Scientist: The target is small nuclear ribonucleoprotein G from Dikarya: MSKAAAPDLKKYLDKQVFVQLNGSRKVYGVLRGYDIFLNIVVEDAYEEKSTGEKAPIGSAAIRGNSVIMIEALDKIA

The starting nanobody is: QLQLVESGGGLVQAGGSMRLSCAASRNISSLITGWHRQAPGKQRELVASIYRGDPDYADSVKGRFTISRDNTKNTVYLQMNSLKVEDTAVYYCAAAKFKKGEAYWGQGTQVTVSS

In silico complex, binder last:
Amino acid sequence: MSKAAAPDLKKYLDKQVFVQLNGSRKVYGVLRGYDIFLNIVVEDAYEEKSTGEKAPIGSAAIRGNSVIMIEALDKIA
Amino acid sequence: QLQLVESGGGLVQAGGSMRLSCAASRNISSLITGWHRQAPGKQRELVASIYRGDPDYADSVKGRFTISRDNTKNTVYLQMNSLKVEDTAVYYCAAAKFKKGEAYWGQGTQVTVSS
């Protein structure tokens, strides 16, 4: 899902998500906040490096312009 | 409870400039504010936002558009330069608490860029 709109993010709240960022950066975590400008907060997060290494990053606040795609890893519904 | 009123839209030639204003009914200093637009037949898309003096822009408008905010006048501005026909859309002012889902929207103002 490469163009999730802000209204769709409500159903991702408190779910495990994958976030694709600019620069091929990948973040996994639990979605705790979002706004209509696509700024988001993920908690219990880690970043997957291009080498496959997973680095814990705790809580991450991500500005919306950096977000390419958000995907739910838990079932939503 | 928060009202947003856009002004400044209209018809402009390609290559021209236009400035949009968005007047808020109360203090907006603690909010993220900005602009979305919706072209005919397209989904509404983010154009620009500003939070605590820190602007953010869609790639399609970087270098051509500048967002600003005057907290003493509760007003958000969008300066649009080097306008293209592809910029033709209804432009909506929006405000929200940073990273909260609740949002306030203006009524929209039409910008039409003619070749």
């Amino acid at each position: 899902m490469s163009k999730a709109a802000a209204p769709d993010l409500k159903k991702y709240l408190d779910k495990q998500v994958f976030v694709q960022l600019n620069g091929s950066r990948k973040v996994y975590g639990v979605l705790r906040g979002y706004d209509i400008f696509l700024n988001i907060v993920v908690e219990d997060a880690y970043e997957e490096k291009s080498t496959g290494e997973k680095a814990p990053i705790g809580s991450a606040a991500i500005r919306g312009n950096s977000v390419i795609m958000i995907e739910a890893l838990d079932k939503i519904a | 409870q928060l009202q947003l009123v856009e002004s400044g839209g209209g018809l402009v030639q390609a290559g021209g400039s236009m400035r949009l204003s968005c007047a808020a009914s109360r203090n907006i200093s603690s909010l993220i504010t900005g602009w979305h637009r919706q072209a005919p037949g397209k989904q509404r898309e983010l154009v620009a936002s500003i939070y605590r003096g820190d602007p953010d822009y869609a790639d399609s408008v970087k270098g051509r558009f500048t967002i600003s905010r005057d907290n003493t006048k509760n007003t958000v501005y969008l300066q649009m330069n080097s306008l293209k026909v592809e910029d033709t859309a209804v432009y909506y002012c929006a405000a929200a608490k940073f990273k909260k889902g609740e949002a306030y929207w203006g009524q929209g103002t039409q910008v039409t860029v003619s070749s």

All structures and effects on binding are computed estimates, untested by experiment.

Numbering sequentially along each chain, what is the verdict on the binder substitutions Ile32Trp/Asp56Ala/Gly101Ile?

Colleague: Detrimental, by prediction. They add bulk to CDR1 and CDR3 and remove a charge from CDR2. Neither this candidate nor the start is placed reliably on the target, so contacts cannot say why. The start remains the baseline.

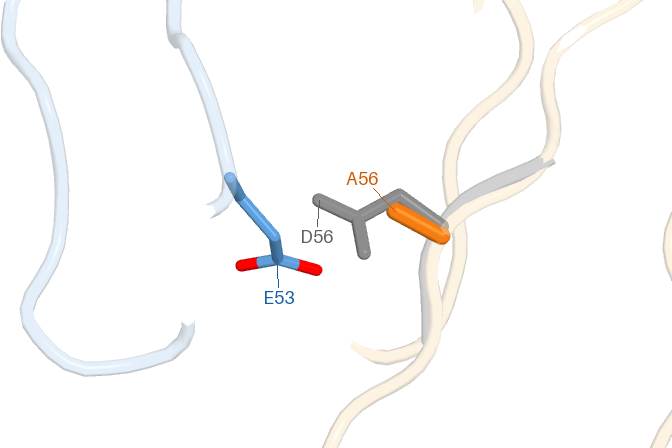
Asp56Ala is shown with target Glu53, with the old side chain gray, the new one orange and the target blue. These views use one predicted model apiece and draw its polar contacts as dashes; the text goes by what most predictions agree on, which may be fewer bonds.

Scientist: How does Tyr57Gln/Ala103Ile compare with the baseline in affinity?

Colleague: It is predicted to fall short. CDR2 loses an aromatic ring and CDR3 gains a branched side chain, again with no dependable contacts to interpret.

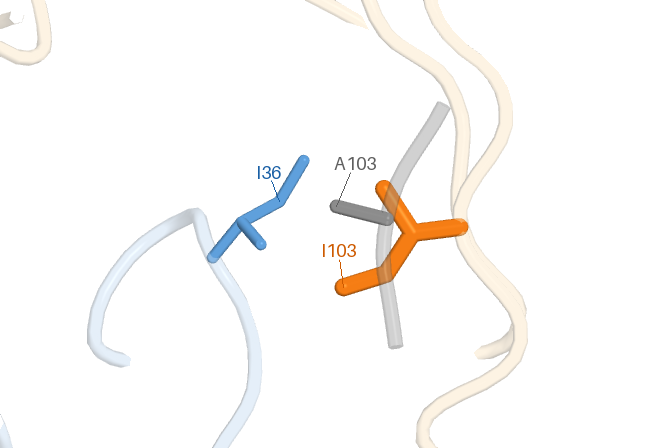
Ala103Ile is shown with target Ile36.

Scientist: Does Ile32Arg/Gly101Val improve recognition of the target?

Colleague: No, predicted recognition worsens. A long cation replaces a hydrophobic residue in CDR1, and valine replaces a flexible glycine in CDR3. The binding geometry stays unresolved.

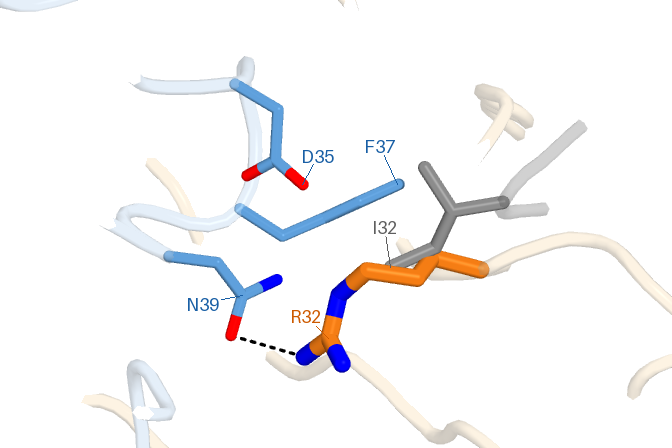
Ile32Arg appears with target Asp35, Phe37 and Asn39.

Scientist: Verdict on Gly34Met/Lys99Tyr?

Colleague: Detrimental in the model. Methionine adds bulk to CDR1 and tyrosine replaces a charge in CDR3, but without a credible complex the cause is unclear.

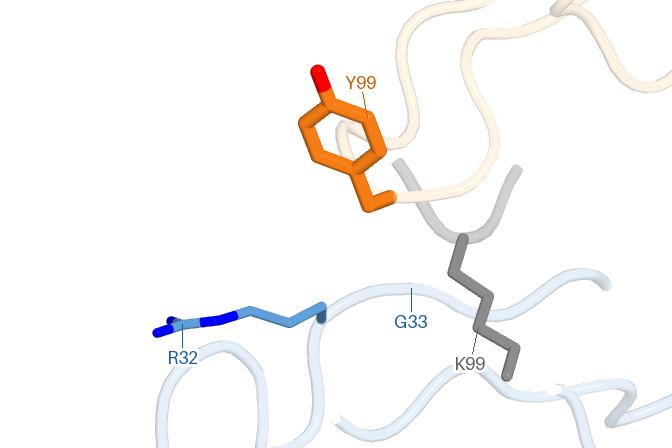
Lys99Tyr appears with target Arg32 and Gly33.

Scientist: How does Ile32Val alone compare?

Colleague: It outperforms the baseline in predicted affinity and takes its place. The nanobody now has a defined position, with Val32 in CDR1 against target Phe37. Valine is one carbon smaller than isoleucine, so a compact hydrophobic group may fit better beside that ring. The losing candidates with tryptophan or arginine here are consistent with this, though both carry other substitutions.

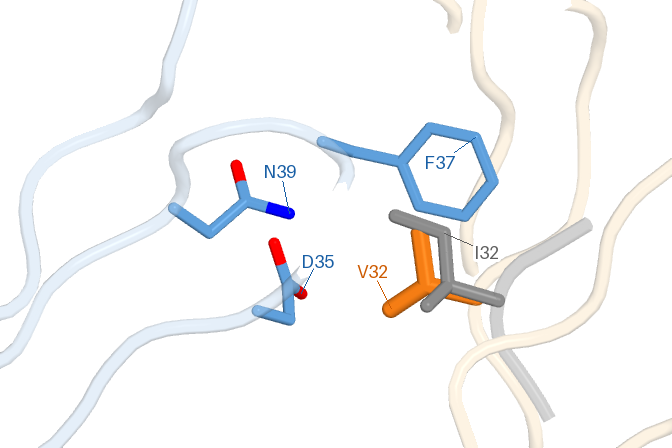
Ile32Val is shown with target Asp35, Phe37 and Asn39.

Scientist: With Val32 kept, does Ser49Thr/Lys99Glu improve recognition?

Colleague: No, it is expected to worsen. In the baseline, Ser49 in CDR2 rests against target Phe37, and Lys99 in CDR3 forms a backbone-to-backbone hydrogen bond with target Tyr34. With a branch added at one site and the charge reversed at the other, the placement becomes uncertain. Either could be responsible.

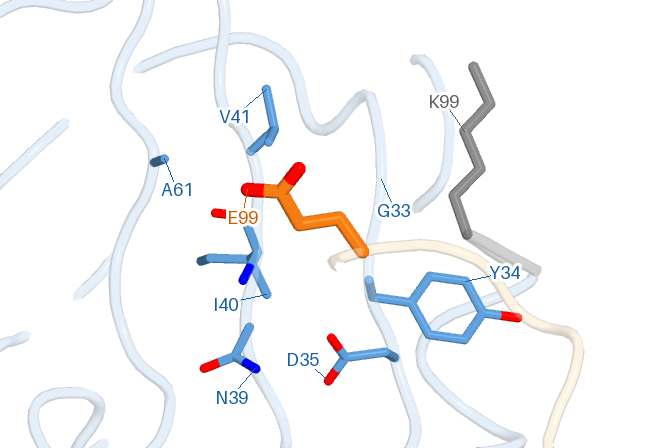
Lys99Glu appears with target residues including Tyr34, Asp35 and Asn39.

Scientist: Verdict on Ala94Met/Lys99Tyr/Lys100Trp?

Colleague: Strongly detrimental, as modeled. In the baseline's CDR3, Ala94 grazes target Ile36 and Phe37, while Lys100 touches target Leu13 and, like Lys99, bonds to the Tyr34 backbone. The candidate has no clear docking position, perhaps because the bulkier side chains disturb this close approach.

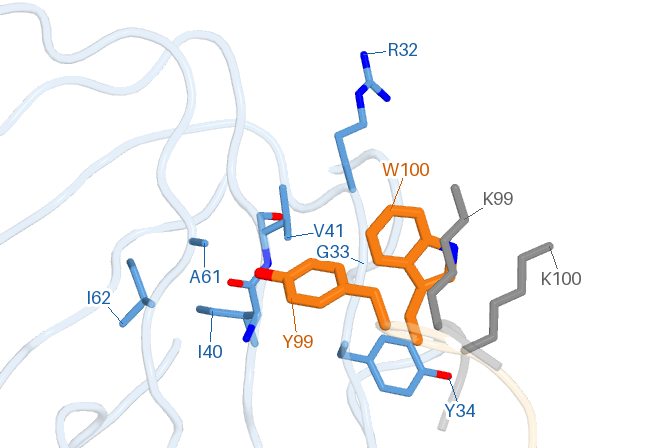
Lys99Tyr/Lys100Trp is overlaid on the earlier complex, with target residues including Gly33, Tyr34 and Val41.

Scientist: How does Ala96Ile/Lys100Tyr compare in affinity?

Colleague: It falls far short in the prediction. Binder Ala96 lies against target Asp35 and Phe37, and the candidate loses any reliable placement. Isoleucine may crowd that spot, or tyrosine may upset the backbone pairing with target Tyr34.

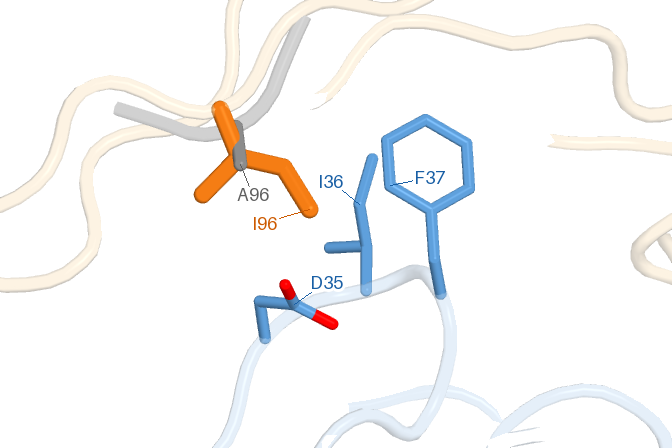
Ala96Ile is overlaid on the earlier complex, with target Asp35, Ile36 and Phe37.

Scientist: Does Thr33Met/Lys99Gly improve recognition?

Colleague: Yes, predicted recognition improves greatly, making this the baseline. Gly99 keeps the backbone bond to target Tyr34 and adds one from its backbone to Asp35. Met33 in CDR1, like the threonine, only brushes target Phe37.

Elsewhere, binder Ser49 gains a hydrogen bond to target Arg63, Tyr51 settles against that arginine, and Ala94 meets Phe37. Binder Ala96 loses its packing, and Lys100 its backbone bond. Glycine's flexibility may let CDR3 reseat, but methionine's share cannot be separated.

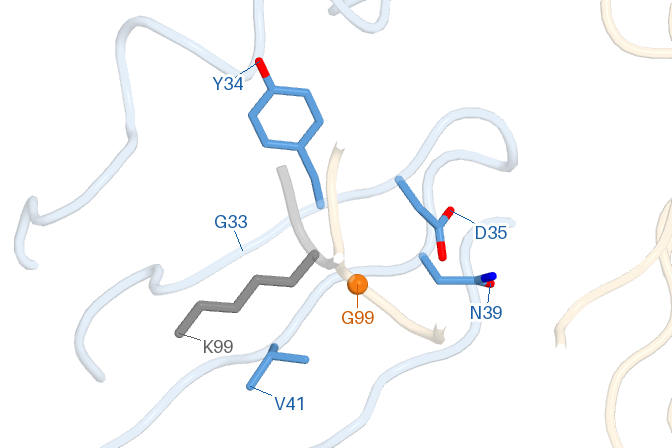
Lys99Gly appears in an overlay with target residues including Tyr34 and Asp35.

Scientist: Verdict on Ser49Lys/Lys100Ser/Gly101Pro?

Colleague: Predicted to be strongly detrimental. Lys49 still touches target Phe37 but hydrogen-bonds to Asn39 instead of Arg63. Ser100 takes over the backbone bond from position 101 to target Tyr34, and Pro101 leans on that residue. Binder Tyr51 and Asp54 lose contacts with Arg63, and Asp56 loses its bond to the target's Asn65 backbone. A positive charge near the arginine plausibly unsettles CDR2.

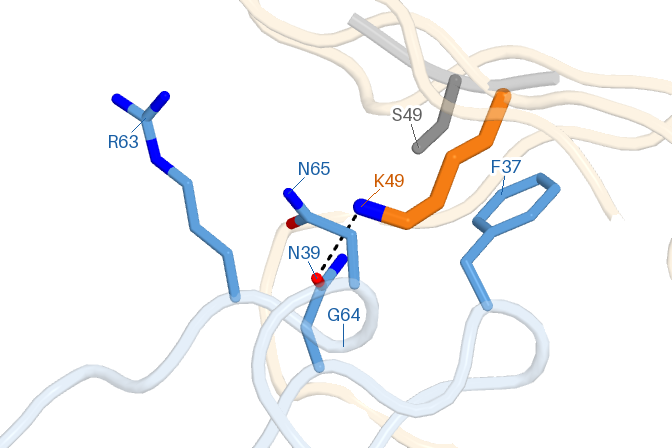
Ser49Lys is shown with target residues including Phe37, Asn39 and Arg63.

Scientist: How does Ser49Lys/Phe98Tyr/Lys100Ser compare?

Colleague: Its computed affinity falls far below the baseline's, and its placement is uncertain. Baseline Phe98 nestles against target Asn39, Val41 and Ala61, a partly hydrophobic patch where an added hydroxyl may fit poorly. Lys49 is also suspect again, although Ser100 accompanies it both times.

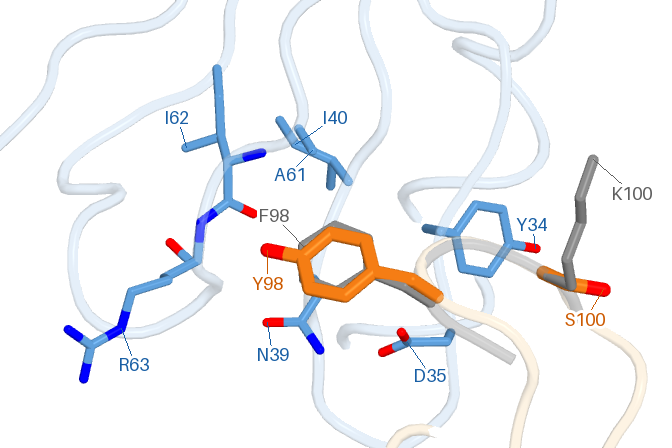
Phe98Tyr/Lys100Ser appears with target residues including Tyr34, Asn39 and Ala61.

Scientist: Does Tyr51Leu/Asp54Gln/Tyr57Phe improve recognition?

Colleague: No, modeled recognition worsens sharply. Leu51 still contacts target Arg63, and position 57 still only skims Asn65. Gln54 keeps the backbone bond to Arg63 but, being neutral, loses the salt bridge. That may be the main cost, though CDR3 contacts also shift, with Gly99 losing its bond to target Asp35.

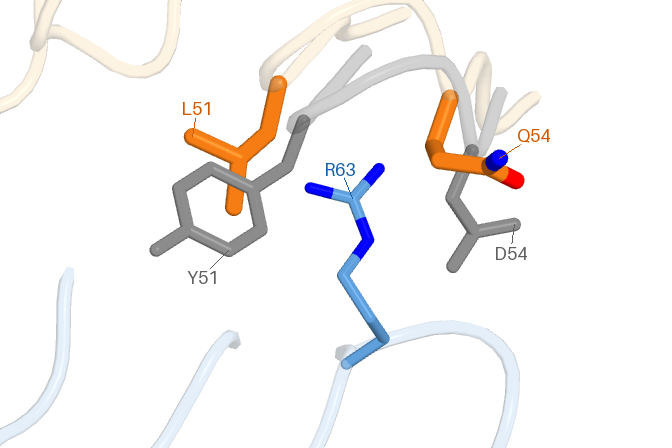
Tyr51Leu/Asp54Gln is shown with target Arg63.

Scientist: Verdict on Ala95Glu?

Colleague: Strongly detrimental, by prediction. Ala95 in CDR3 lightly touches target Ile36 and Phe37, and this substitution alone leaves the complex poorly defined. A larger, charged group is probably hard to accommodate near that hydrophobic loop.

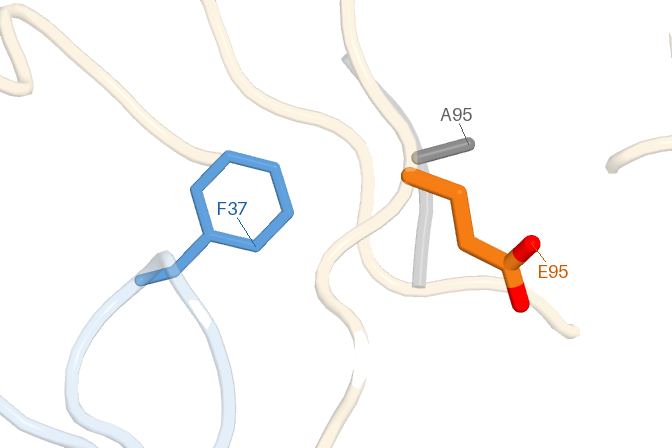
Ala95Glu is overlaid on the earlier complex, with target Phe37.

Scientist: How does Lys97Tyr/Phe98Trp/Gly99Phe compare?

Colleague: It is expected to bind far more weakly. Baseline Lys97 hardly reaches target Asp35, but Phe98 covers the Val41 patch and Gly99 bonds to Tyr34 and Asp35. No trustworthy arrangement emerges with three large rings in a row, which may overcrowd this stretch of CDR3.

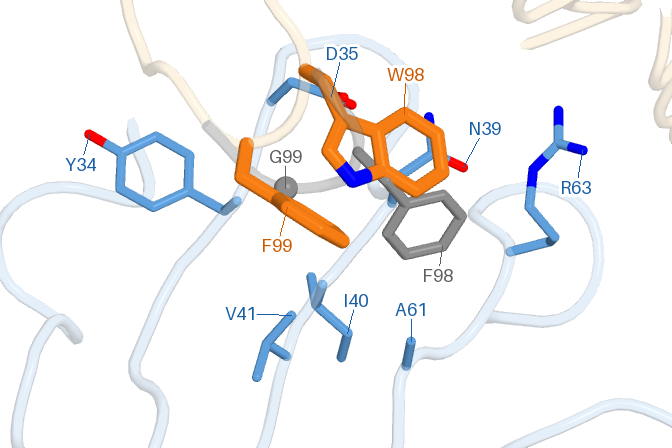
Phe98Trp/Gly99Phe appears with target residues including Tyr34, Asp35 and Val41.

Scientist: Does Ser49Val/Gly99Trp/Gly101Tyr improve recognition?

Colleague: No, predicted recognition is much worse. Both aromatics keep their backbone bonds and add packing, Trp99 against target Arg32, Gly33, Ile40 and Val41, and Tyr101 against Tyr34 and Ile36. However, Val49 loses the hydrogen bond to target Arg63, Asp56 its bond to the Asn65 backbone, and Phe98 its contact with Val41. The extra packing apparently fails to compensate.

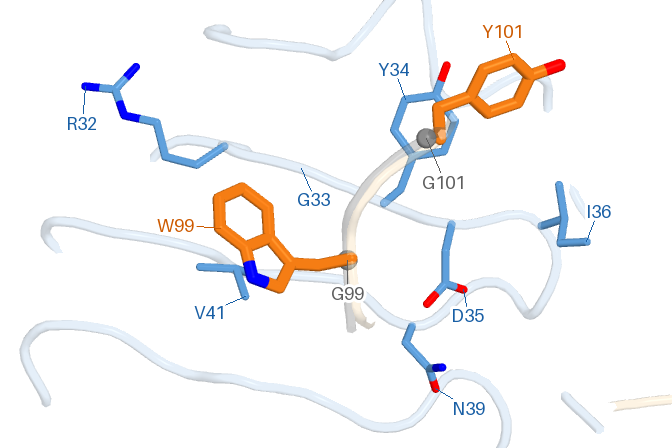
Gly99Trp/Gly101Tyr is shown with target residues including Arg32, Tyr34, Ile36 and Val41.

Scientist: Verdict on Ser49Glu/Asp56Gln/Gly101Pro?

Colleague: Beneficial in the prediction, so all three are kept. Glu49 stays against target Phe37, hydrogen-bonds to Asn39 and forms a salt bridge with Arg63. Gln56 trades hydrogen bonds to target Asn65 for packing against Arg63 and Asn65. Proline has no amide hydrogen, and Pro101 rests on target Tyr34 while Lys100 takes over the backbone bond.

Pro101 also occurs in a losing candidate with Lys49, which suggests that the charge at 49 matters, though no candidate isolates it.

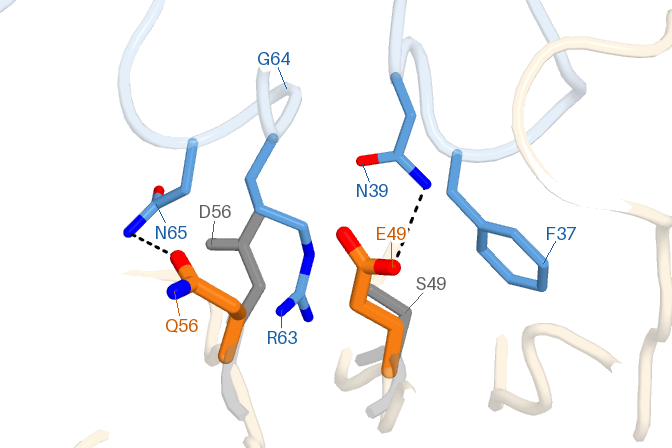
Ser49Glu/Asp56Gln appears with target residues including Phe37, Asn39, Arg63 and Asn65.

Scientist: Which design is best overall?

Colleague: The one carrying Ile32Val/Thr33Met/Ser49Glu/Asp56Gln/Lys99Gly/Gly101Pro, predicted to bind far better than the start: QLQLVESGGGLVQAGGSMRLSCAASRNISSLVMGWHRQAPGKQRELVAEIYRGDPQYADSVKGRFTISRDNTKNTVYLQMNSLKVEDTAVYYCAAAKFGKPEAYWGQGTQVTVSS

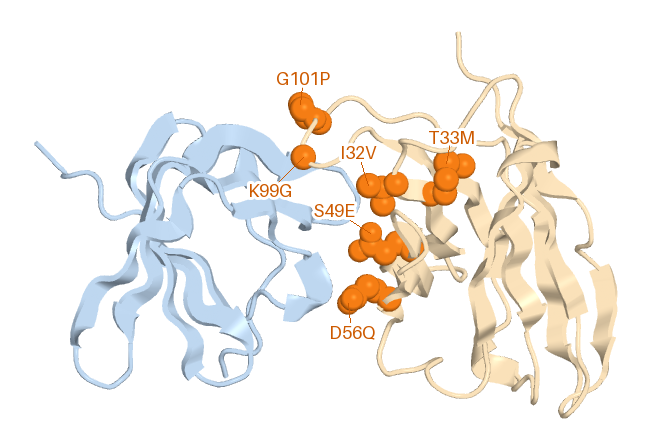
The final complex shows the target in pale blue and the binder in pale orange, with side chains that differ from the start as orange spheres.

Scientist: What does this target want from a binder?

Colleague: The predictions favor a snug, largely hydrophobic surround for its Ile36 and Phe37 loop. Binder Val32, Ala94 and framework His36 and Leu46 meet Phe37, while Ala96, Ala103 and framework Trp105 meet Ile36. Target Arg63 is best matched by acidic residues at binder positions 49 and 54, with Tyr51 and Gln56 alongside. In CDR3, the favored arrangement puts Phe98 over target Val41 and Ala61, pairs the Gly99 and Lys100 backbone with target Tyr34, and rests Pro101 against that tyrosine.

The predictions disfavor glutamate at binder position 95 and, mostly from combined substitutions, extra bulk at 32 or along 94 to 100, a positive charge at 49, and loss of the acid at 54.